# Design review: a minibinder for a helix-turn-helix domain protein

The target is a helix-turn-helix domain protein from Alphaproteobacteria.

Target sequence: MARTPVGFAGPNPEAVRLGKRLKDAREYVGITQEEAANHLKVRRSAISEMEAGKRGVGALEMKSLAVLYERPTSWFTGESEQLHVPEDVAFLARTVSDLSENDRGELASFAEFLRSRSKVNKNG

Starting binder sequence: SIMAAMTPEQRRAFRRSAARLGITPAEATGLMREYRRRNGLIPDSPEEERRLVKIQLLAIIRLAKQ

Backbone model:
Amino acid sequence: MARTPVGFAGPNPEAVRLGKRLKDAREYVGITQEEAANHLKVRRSAISEMEAGKRGVGALEMKSLAVLYERPTSWFTGESEQLHVPEDVAFLARTVSDLSENDRGELASFAEFLRSRSKVNKNG
Amino acid sequence: SIMAAMTPEQRRAFRRSAARLGITPAEATGLMREYRRRNGLIPDSPEEERRLVKIQLLAIIRLAKQ
Repeated sequence: MARTPVGFAGPNPEAVRLGKRLKDAREYVGITQEEAANHLKVRRSAISEMEAGKRGVGALEMKSLAVLYERPTSWFTGESEQLHVPEDVAFLARTVSDLSENDRGELASFAEFLRSRSKVNKNG
Repeated sequence: SIMAAMTPEQRRAFRRSAARLGITPAEATGLMREYRRRNGLIPDSPEEERRLVKIQLLAIIRLAKQ
């Protein structure tokens, strides 16, 4: 209720902060600007402008992006300073406890494979 | 396809984890397929594909968290 209308362009620090949070969330989930634009049915430039704080983000757009980026809308508006709770940690705990012993062995073996290959991939 | 067997939640976690490891989704799926070939883990049903994807995704997520 106390939300102040975003002034517009340029030096509005709230718009820039919102845009940076949107960009950080998108990059964290590994989605391109084009993919986010396709989700909202807008051009990629609209996403770029939102992230730069040059374009306002409507309430429905915010809800859609919150779903896509897996974060509550309050995180983007700055009402909650908590970073994205590592849902990967909760996902891991829940899912690993359900694995059979054989599946756990396969997980460990693949994890070891990845460690050896990521060193190779980094050095080319 | 490996990506098609993922739920939307799994796909998002996969993309995040690949990014944190500094590799593309295509590179990550390539590693998943190479491991399967080396170890004779060739899924013969959609259910087996989903099981392998779950296991391999968990390994990727766990590694990305370190």

Every structure and binding effect described here is computed rather than measured.

## The target face from D103 to R117

The first variant is E34I+Y35R. Binder E34 lies against target F113 and forms a salt bridge with R117, while binder Y35 hydrogen-bonds to target S109 and covers F110 and F113. On this prediction, the pair would make binding much weaker than for the starting design, which remains the running best. The variant cannot be placed reliably on the target. Losing both aromatic packing and a charge pair is a plausible cause.

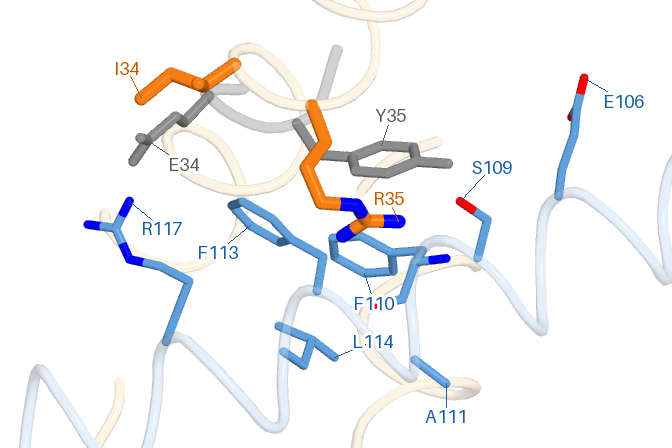
Binder E34I+Y35R is laid onto the earlier pose near target S109, F110, F113 and R117, with old side chains gray, new ones orange and target residues blue. Throughout, dashed lines are the polar contacts of just the one model drawn; the text follows the consensus of the predictions, so the two can differ.

R16Y+A59W replaces binder R16, which touches target Y28 and V29 and pairs with E70, and binder A59, which sits against target L107, F110 and A111. With these swaps in place, predicted binding is far weaker than for the running best. No dependable bound structure emerges. Tryptophan may be too large for the alanine's space, though the other swap could also contribute.

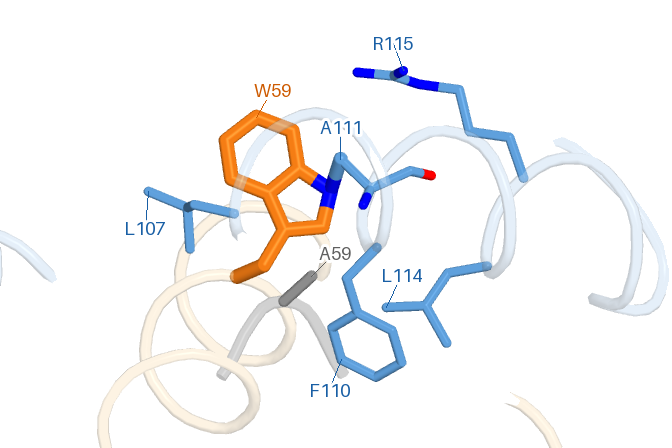
Binder A59W is shown with target L107, F110, A111 and L114.

L31Y changes a binder leucine that contacts target F113, L114 and R117. This variant is expected to leave the binder about as able to bind, and is not kept. The tyrosine retains target L114 and R117 and trades F113 for V120, suggesting room for a larger side chain.

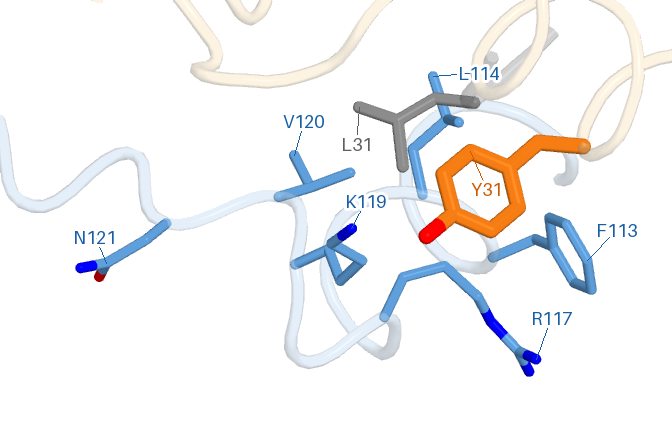
Binder L31Y is shown with target F113, L114, R117 and V120.

I55R alters a binder isoleucine lying against target D103, E106 and L107. Modelled binding deteriorates versus the running best, and the bound position becomes uncertain. Although the two acids might seem to invite arginine, the site probably favors nonpolar packing against their carbon atoms and the leucine.

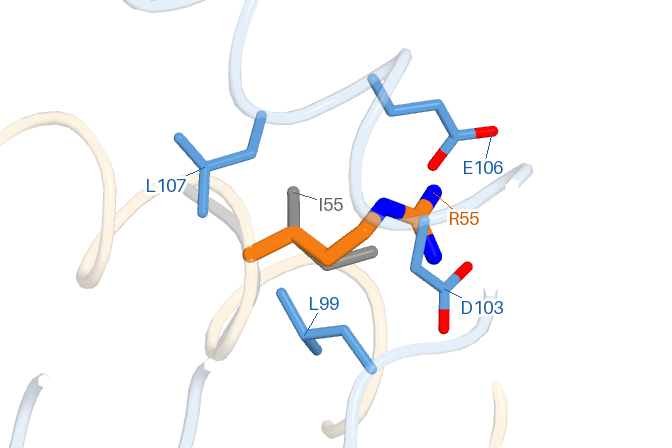
Binder I55R is laid onto the earlier pose near target L99, D103, E106 and L107.

## Around target D88 and R115

In A13H+L63V, the original binder A13 only grazes target D88, and binder L63 rests on target L114 and R115. The prediction is that the pair would make binding stronger, so it becomes the running best. Binder H13 reaches target E87, D88 and F91 and hydrogen-bonds to D88. Binder V63 keeps the leucine's partners and adds target A111. Either closer fit could explain the gain, which comes despite lost contacts with target Y28, V29 and E70.

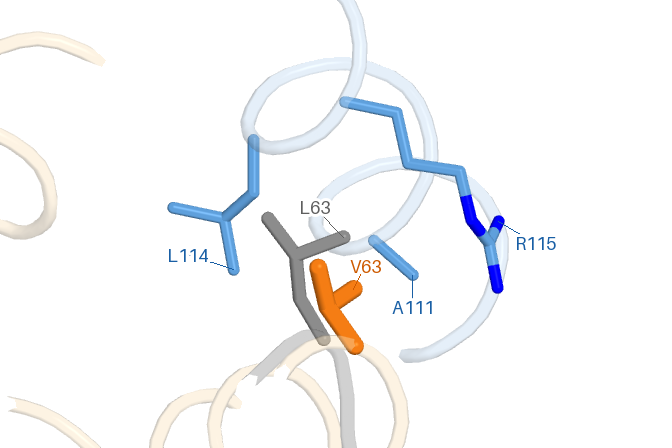
Binder L63V is shown with target A111, L114 and R115.

F14L changes a binder residue with no consistent target contact. With F14L in place, computed binding is about the same as for the running best, and the swap is left out. Leucine makes no consistent contact either, which likely explains the tolerance. The salt bridge from binder R20 to target D88 disappears without evident cost.

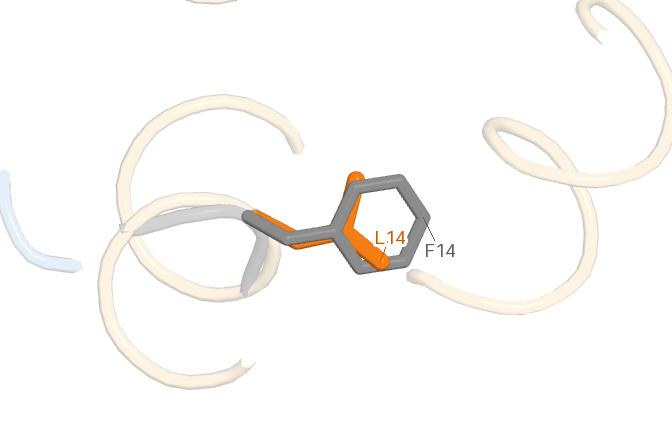
Binder F14L is shown with the old binder laid onto the new pose and no target residue near enough to draw.

R62D reverses the charge of a binder residue that touches target L107 in the running best. The variant is predicted to leave the binder better able to bind, and is carried forward. Binder D62 contacts target L92 and forms a salt bridge with R115. Elsewhere, binder R16, A19 and R20 gain contacts with target E87, W75 and R21, respectively. Removing a bulky positive side chain near target R115 is a likely benefit.

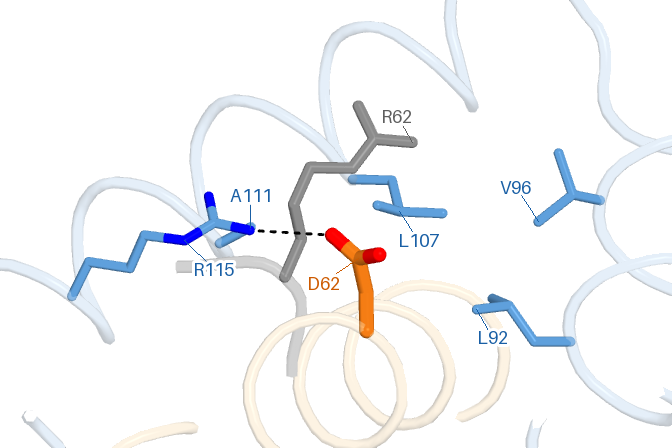
Binder R62D is shown with target L92, L107 and R115.

## Target L92 and the rim near K119

G22D+I61R replaces binder G22, a loop residue that brushes target R21, and binder I61, which nestles against target D88, F91 and L92. Predicted binding deteriorates sharply versus the running best. The binder shifts, its R61 retaining only target L92 and its D22 just reaching target K119. A charge on the hydrophobic patch, the loss of glycine's backbone freedom, or both may be responsible.

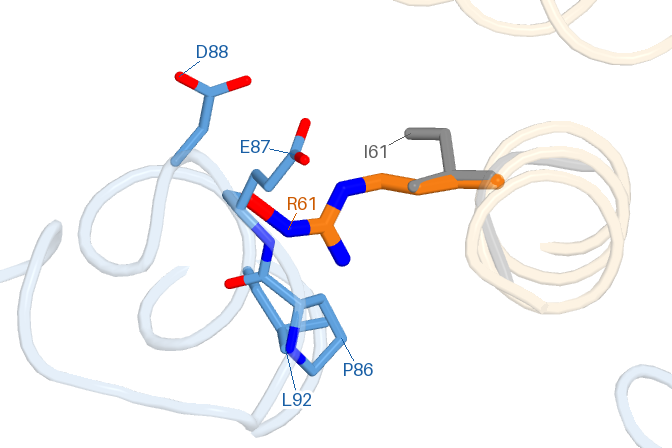
Binder I61R is shown near target E87, D88 and L92, with the old binder laid onto the new pose.

L21Y+E27Y puts tyrosines at binder L21, which contacts target V120, and binder E27, which skims target K119. On this prediction, the swaps would make binding much weaker. No reliable placement is found, so contacts cannot explain the loss, though the rings may crowd the rim.

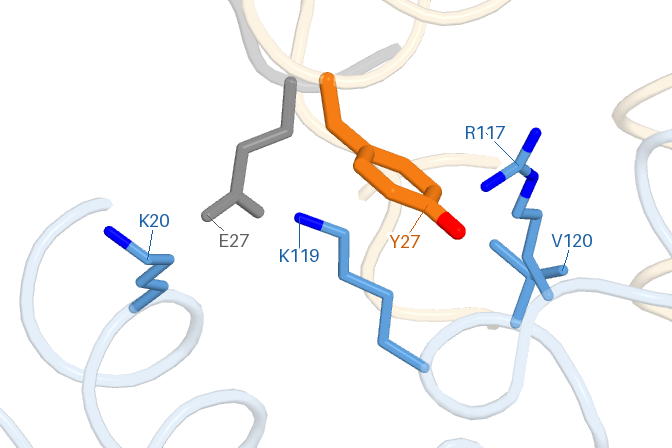
Binder E27Y is laid onto the earlier pose near target K20, R117, K119 and V120.

I23R changes a binder loop residue resting on target K119 and V120. With it in place, modelled binding is about the same as for the running best, which stays unchanged. The arginine hydrogen-bonds to the backbone of target R117, perhaps offsetting the lost packing.

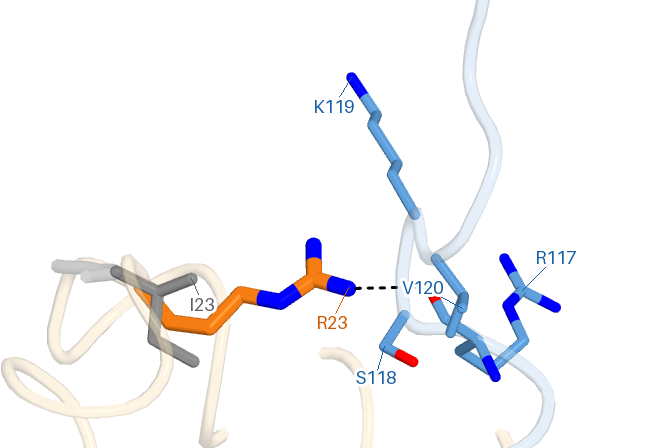
Binder I23R is shown with target R117, S118, K119 and V120.

R20Q+L21Y changes two neighbors. Binder R20 touches target V85, pairs with D88 and makes a backbone hydrogen bond with R21, while binder L21 contacts target V120. The variant is expected to leave the binder far less able to bind. In a shifted pose, binder Q20 hardly reaches target D88, and binder Y21 hydrogen-bonds to the backbone of target L114. Both variants containing L21Y fare badly, which casts suspicion on that swap without isolating it.

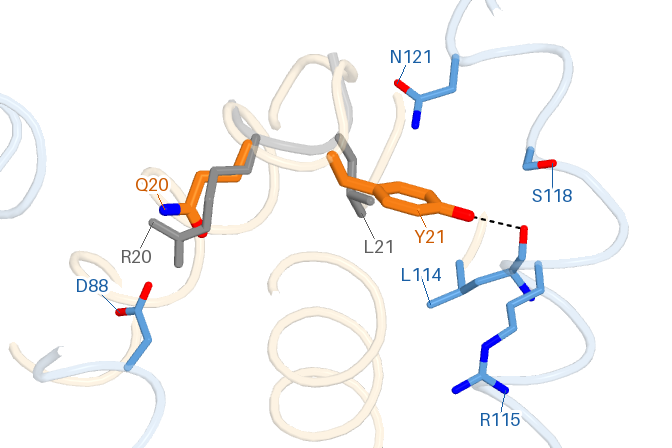
Binder R20Q+L21Y is shown near target D88, L114 and R115, with the old binder laid onto the new pose.

## The charged flanks and target F113

E34R+I55M replaces binder E34, the partner of target F113 and R117, and binder I55, which contacts target D103, E106 and L107. Computed binding deteriorates versus the running best. Binder R34 still touches target F113 but brings a positive charge beside R117. Binder M55 contacts target L99 and D103, giving up E106 and L107. Repulsion and poorer packing are both plausible causes.

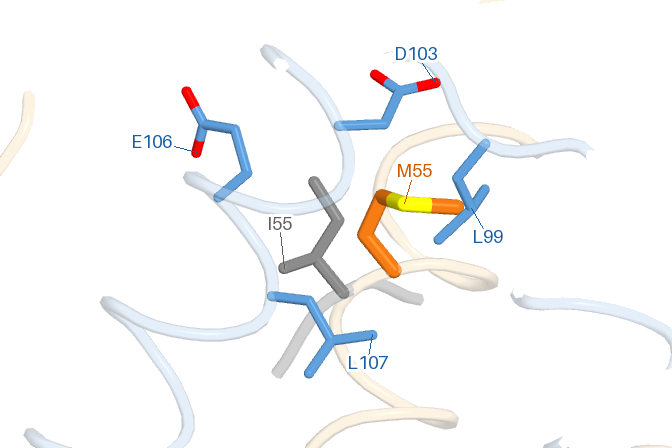
Binder I55M is shown with target L99, D103, E106 and L107.

A19Y+R20E alters two binder residues that make backbone hydrogen bonds with target R21. Binder A19 also touches target W75, and binder R20 meets target V85 and D88. The prediction is that these swaps would weaken binding. Binder Y19 finds no lasting contact, and binder E20 sits near the like charge of target D88. That repulsion may contribute, as may the loss of binder R16's contacts with target H84 and E87.

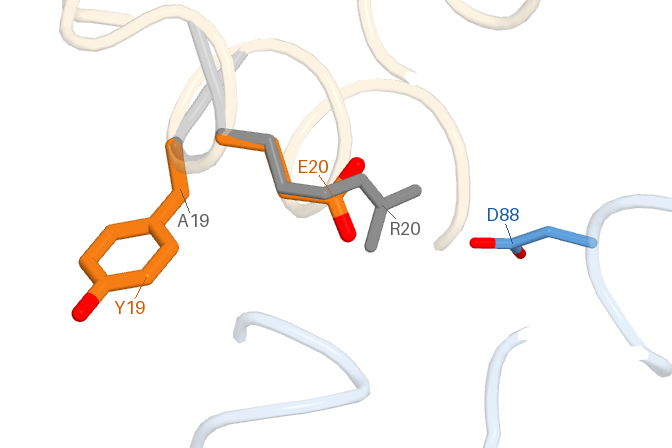
Binder A19Y+R20E is shown near target D88, with the old binder laid onto the new pose.

Y35I removes the binder ring that covers target F110 and F113, along with its hydrogen bond to S109. With this swap alone, predicted binding is far weaker than for the running best. The binder has no dependable pose. Hydrophobicity alone appears insufficient: isoleucine, like the arginine tried earlier, lacks tyrosine's ring and hydroxyl.

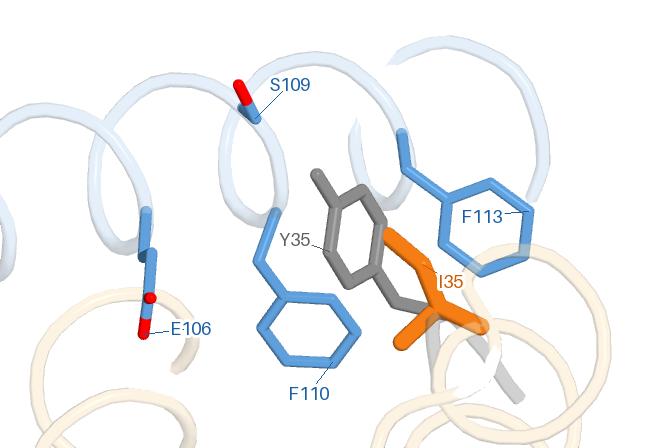
Binder Y35I is shown with target S109, F110 and F113.

## The hydrophobic surface from target V85 to L107

L58A+K65L changes binder L58, which contacts target F91, L92, T95, V96, L99 and L107, and binder K65, which touches target V89 and L92. The variant is predicted to leave the binder better able to bind, and becomes the running best. Binder A58 keeps only target L107, while binder L65 lies against target V85, D88 and V89. Binder K54 and L57 gain target L99 and F91, respectively. Leucine may suit the valines better than lysine does, and alanine may let neighbors settle closer, but neither swap is tested alone.

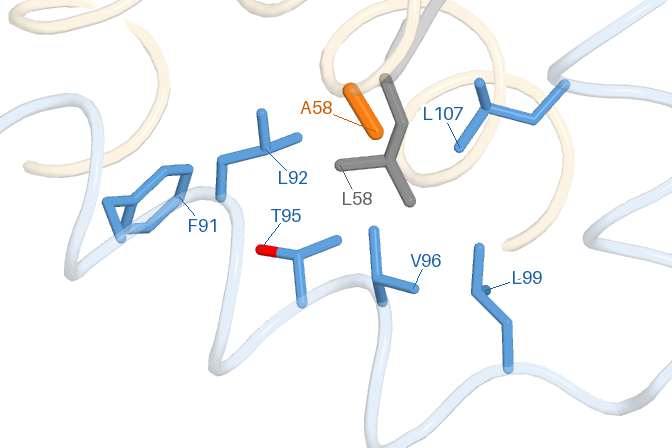
Binder L58A is shown with target F91, L92, L99 and L107.

R33L+D62L replaces binder R33, which has no persistent target contact, and binder D62, which now touches only target L92. Modelled binding holds steady versus the running best, and the pair is not kept. Binder L33 stays out of the interface, and binder L62 retains target L92. This suggests that the earlier gain at position 62 owes more to removing arginine than to a salt bridge.

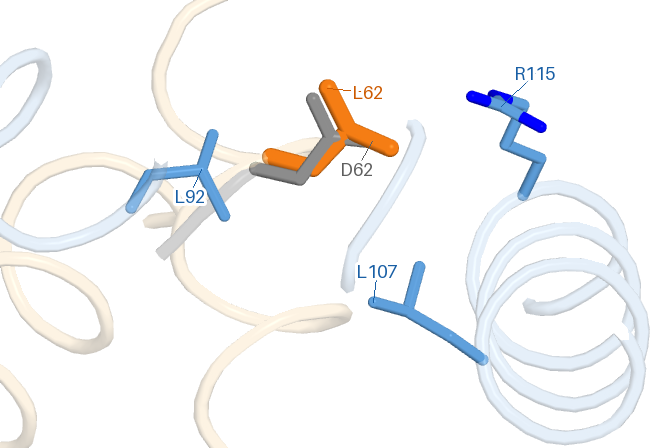
Binder D62L is shown with target L92, L107 and R115.

## The whole interface

The best design overall carries A13H+L58A+R62D+L63V+K65L. It is predicted to bind far better than the start, with a confidently modelled interface.

Final binder sequence: SIMAAMTPEQRRHFRRSAARLGITPAEATGLMREYRRRNGLIPDSPEEERRLVKIQLAAIIDVALQ

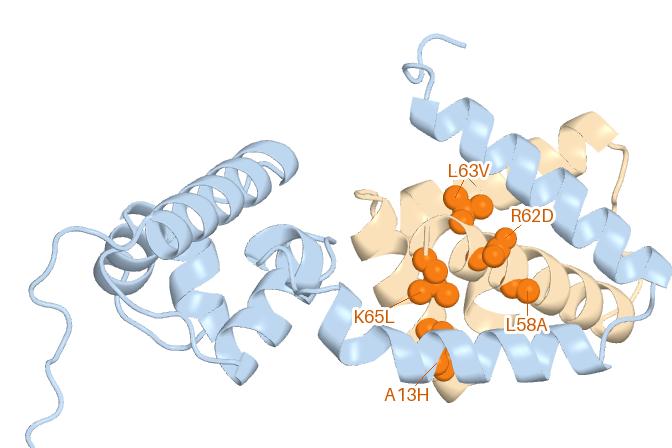
The final complex shows the target in pale blue and the binder in pale orange, with side chains that differ from the start as orange spheres.

The predictions favor a binder that covers target L107, F110, F113 and L114 with closely fitting, largely nonpolar side chains. Single swaps most clearly support tyrosine at binder position 35 and isoleucine at 55. Paired swaps suggest small residues at 58 and 59, valine at 63, and aliphatic residues at 61 and 65 to meet target V85, V89, F91 and L92.

Around this core, the models favor complementary polar groups: binder H13, R16 and R20 near target E87 and D88, and binder E34 beside target R117. Binder position 62 accepts aspartate or leucine, and positions 14, 23, 31 and 33 tolerate the swaps tried.

The predictions argue against arginine at binder positions 55 and 62, and against losing the tyrosine at 35. On the less certain evidence of paired swaps, they also disfavor arginine at 34 or 61, an acid at 20, and large rings at 21 or 59.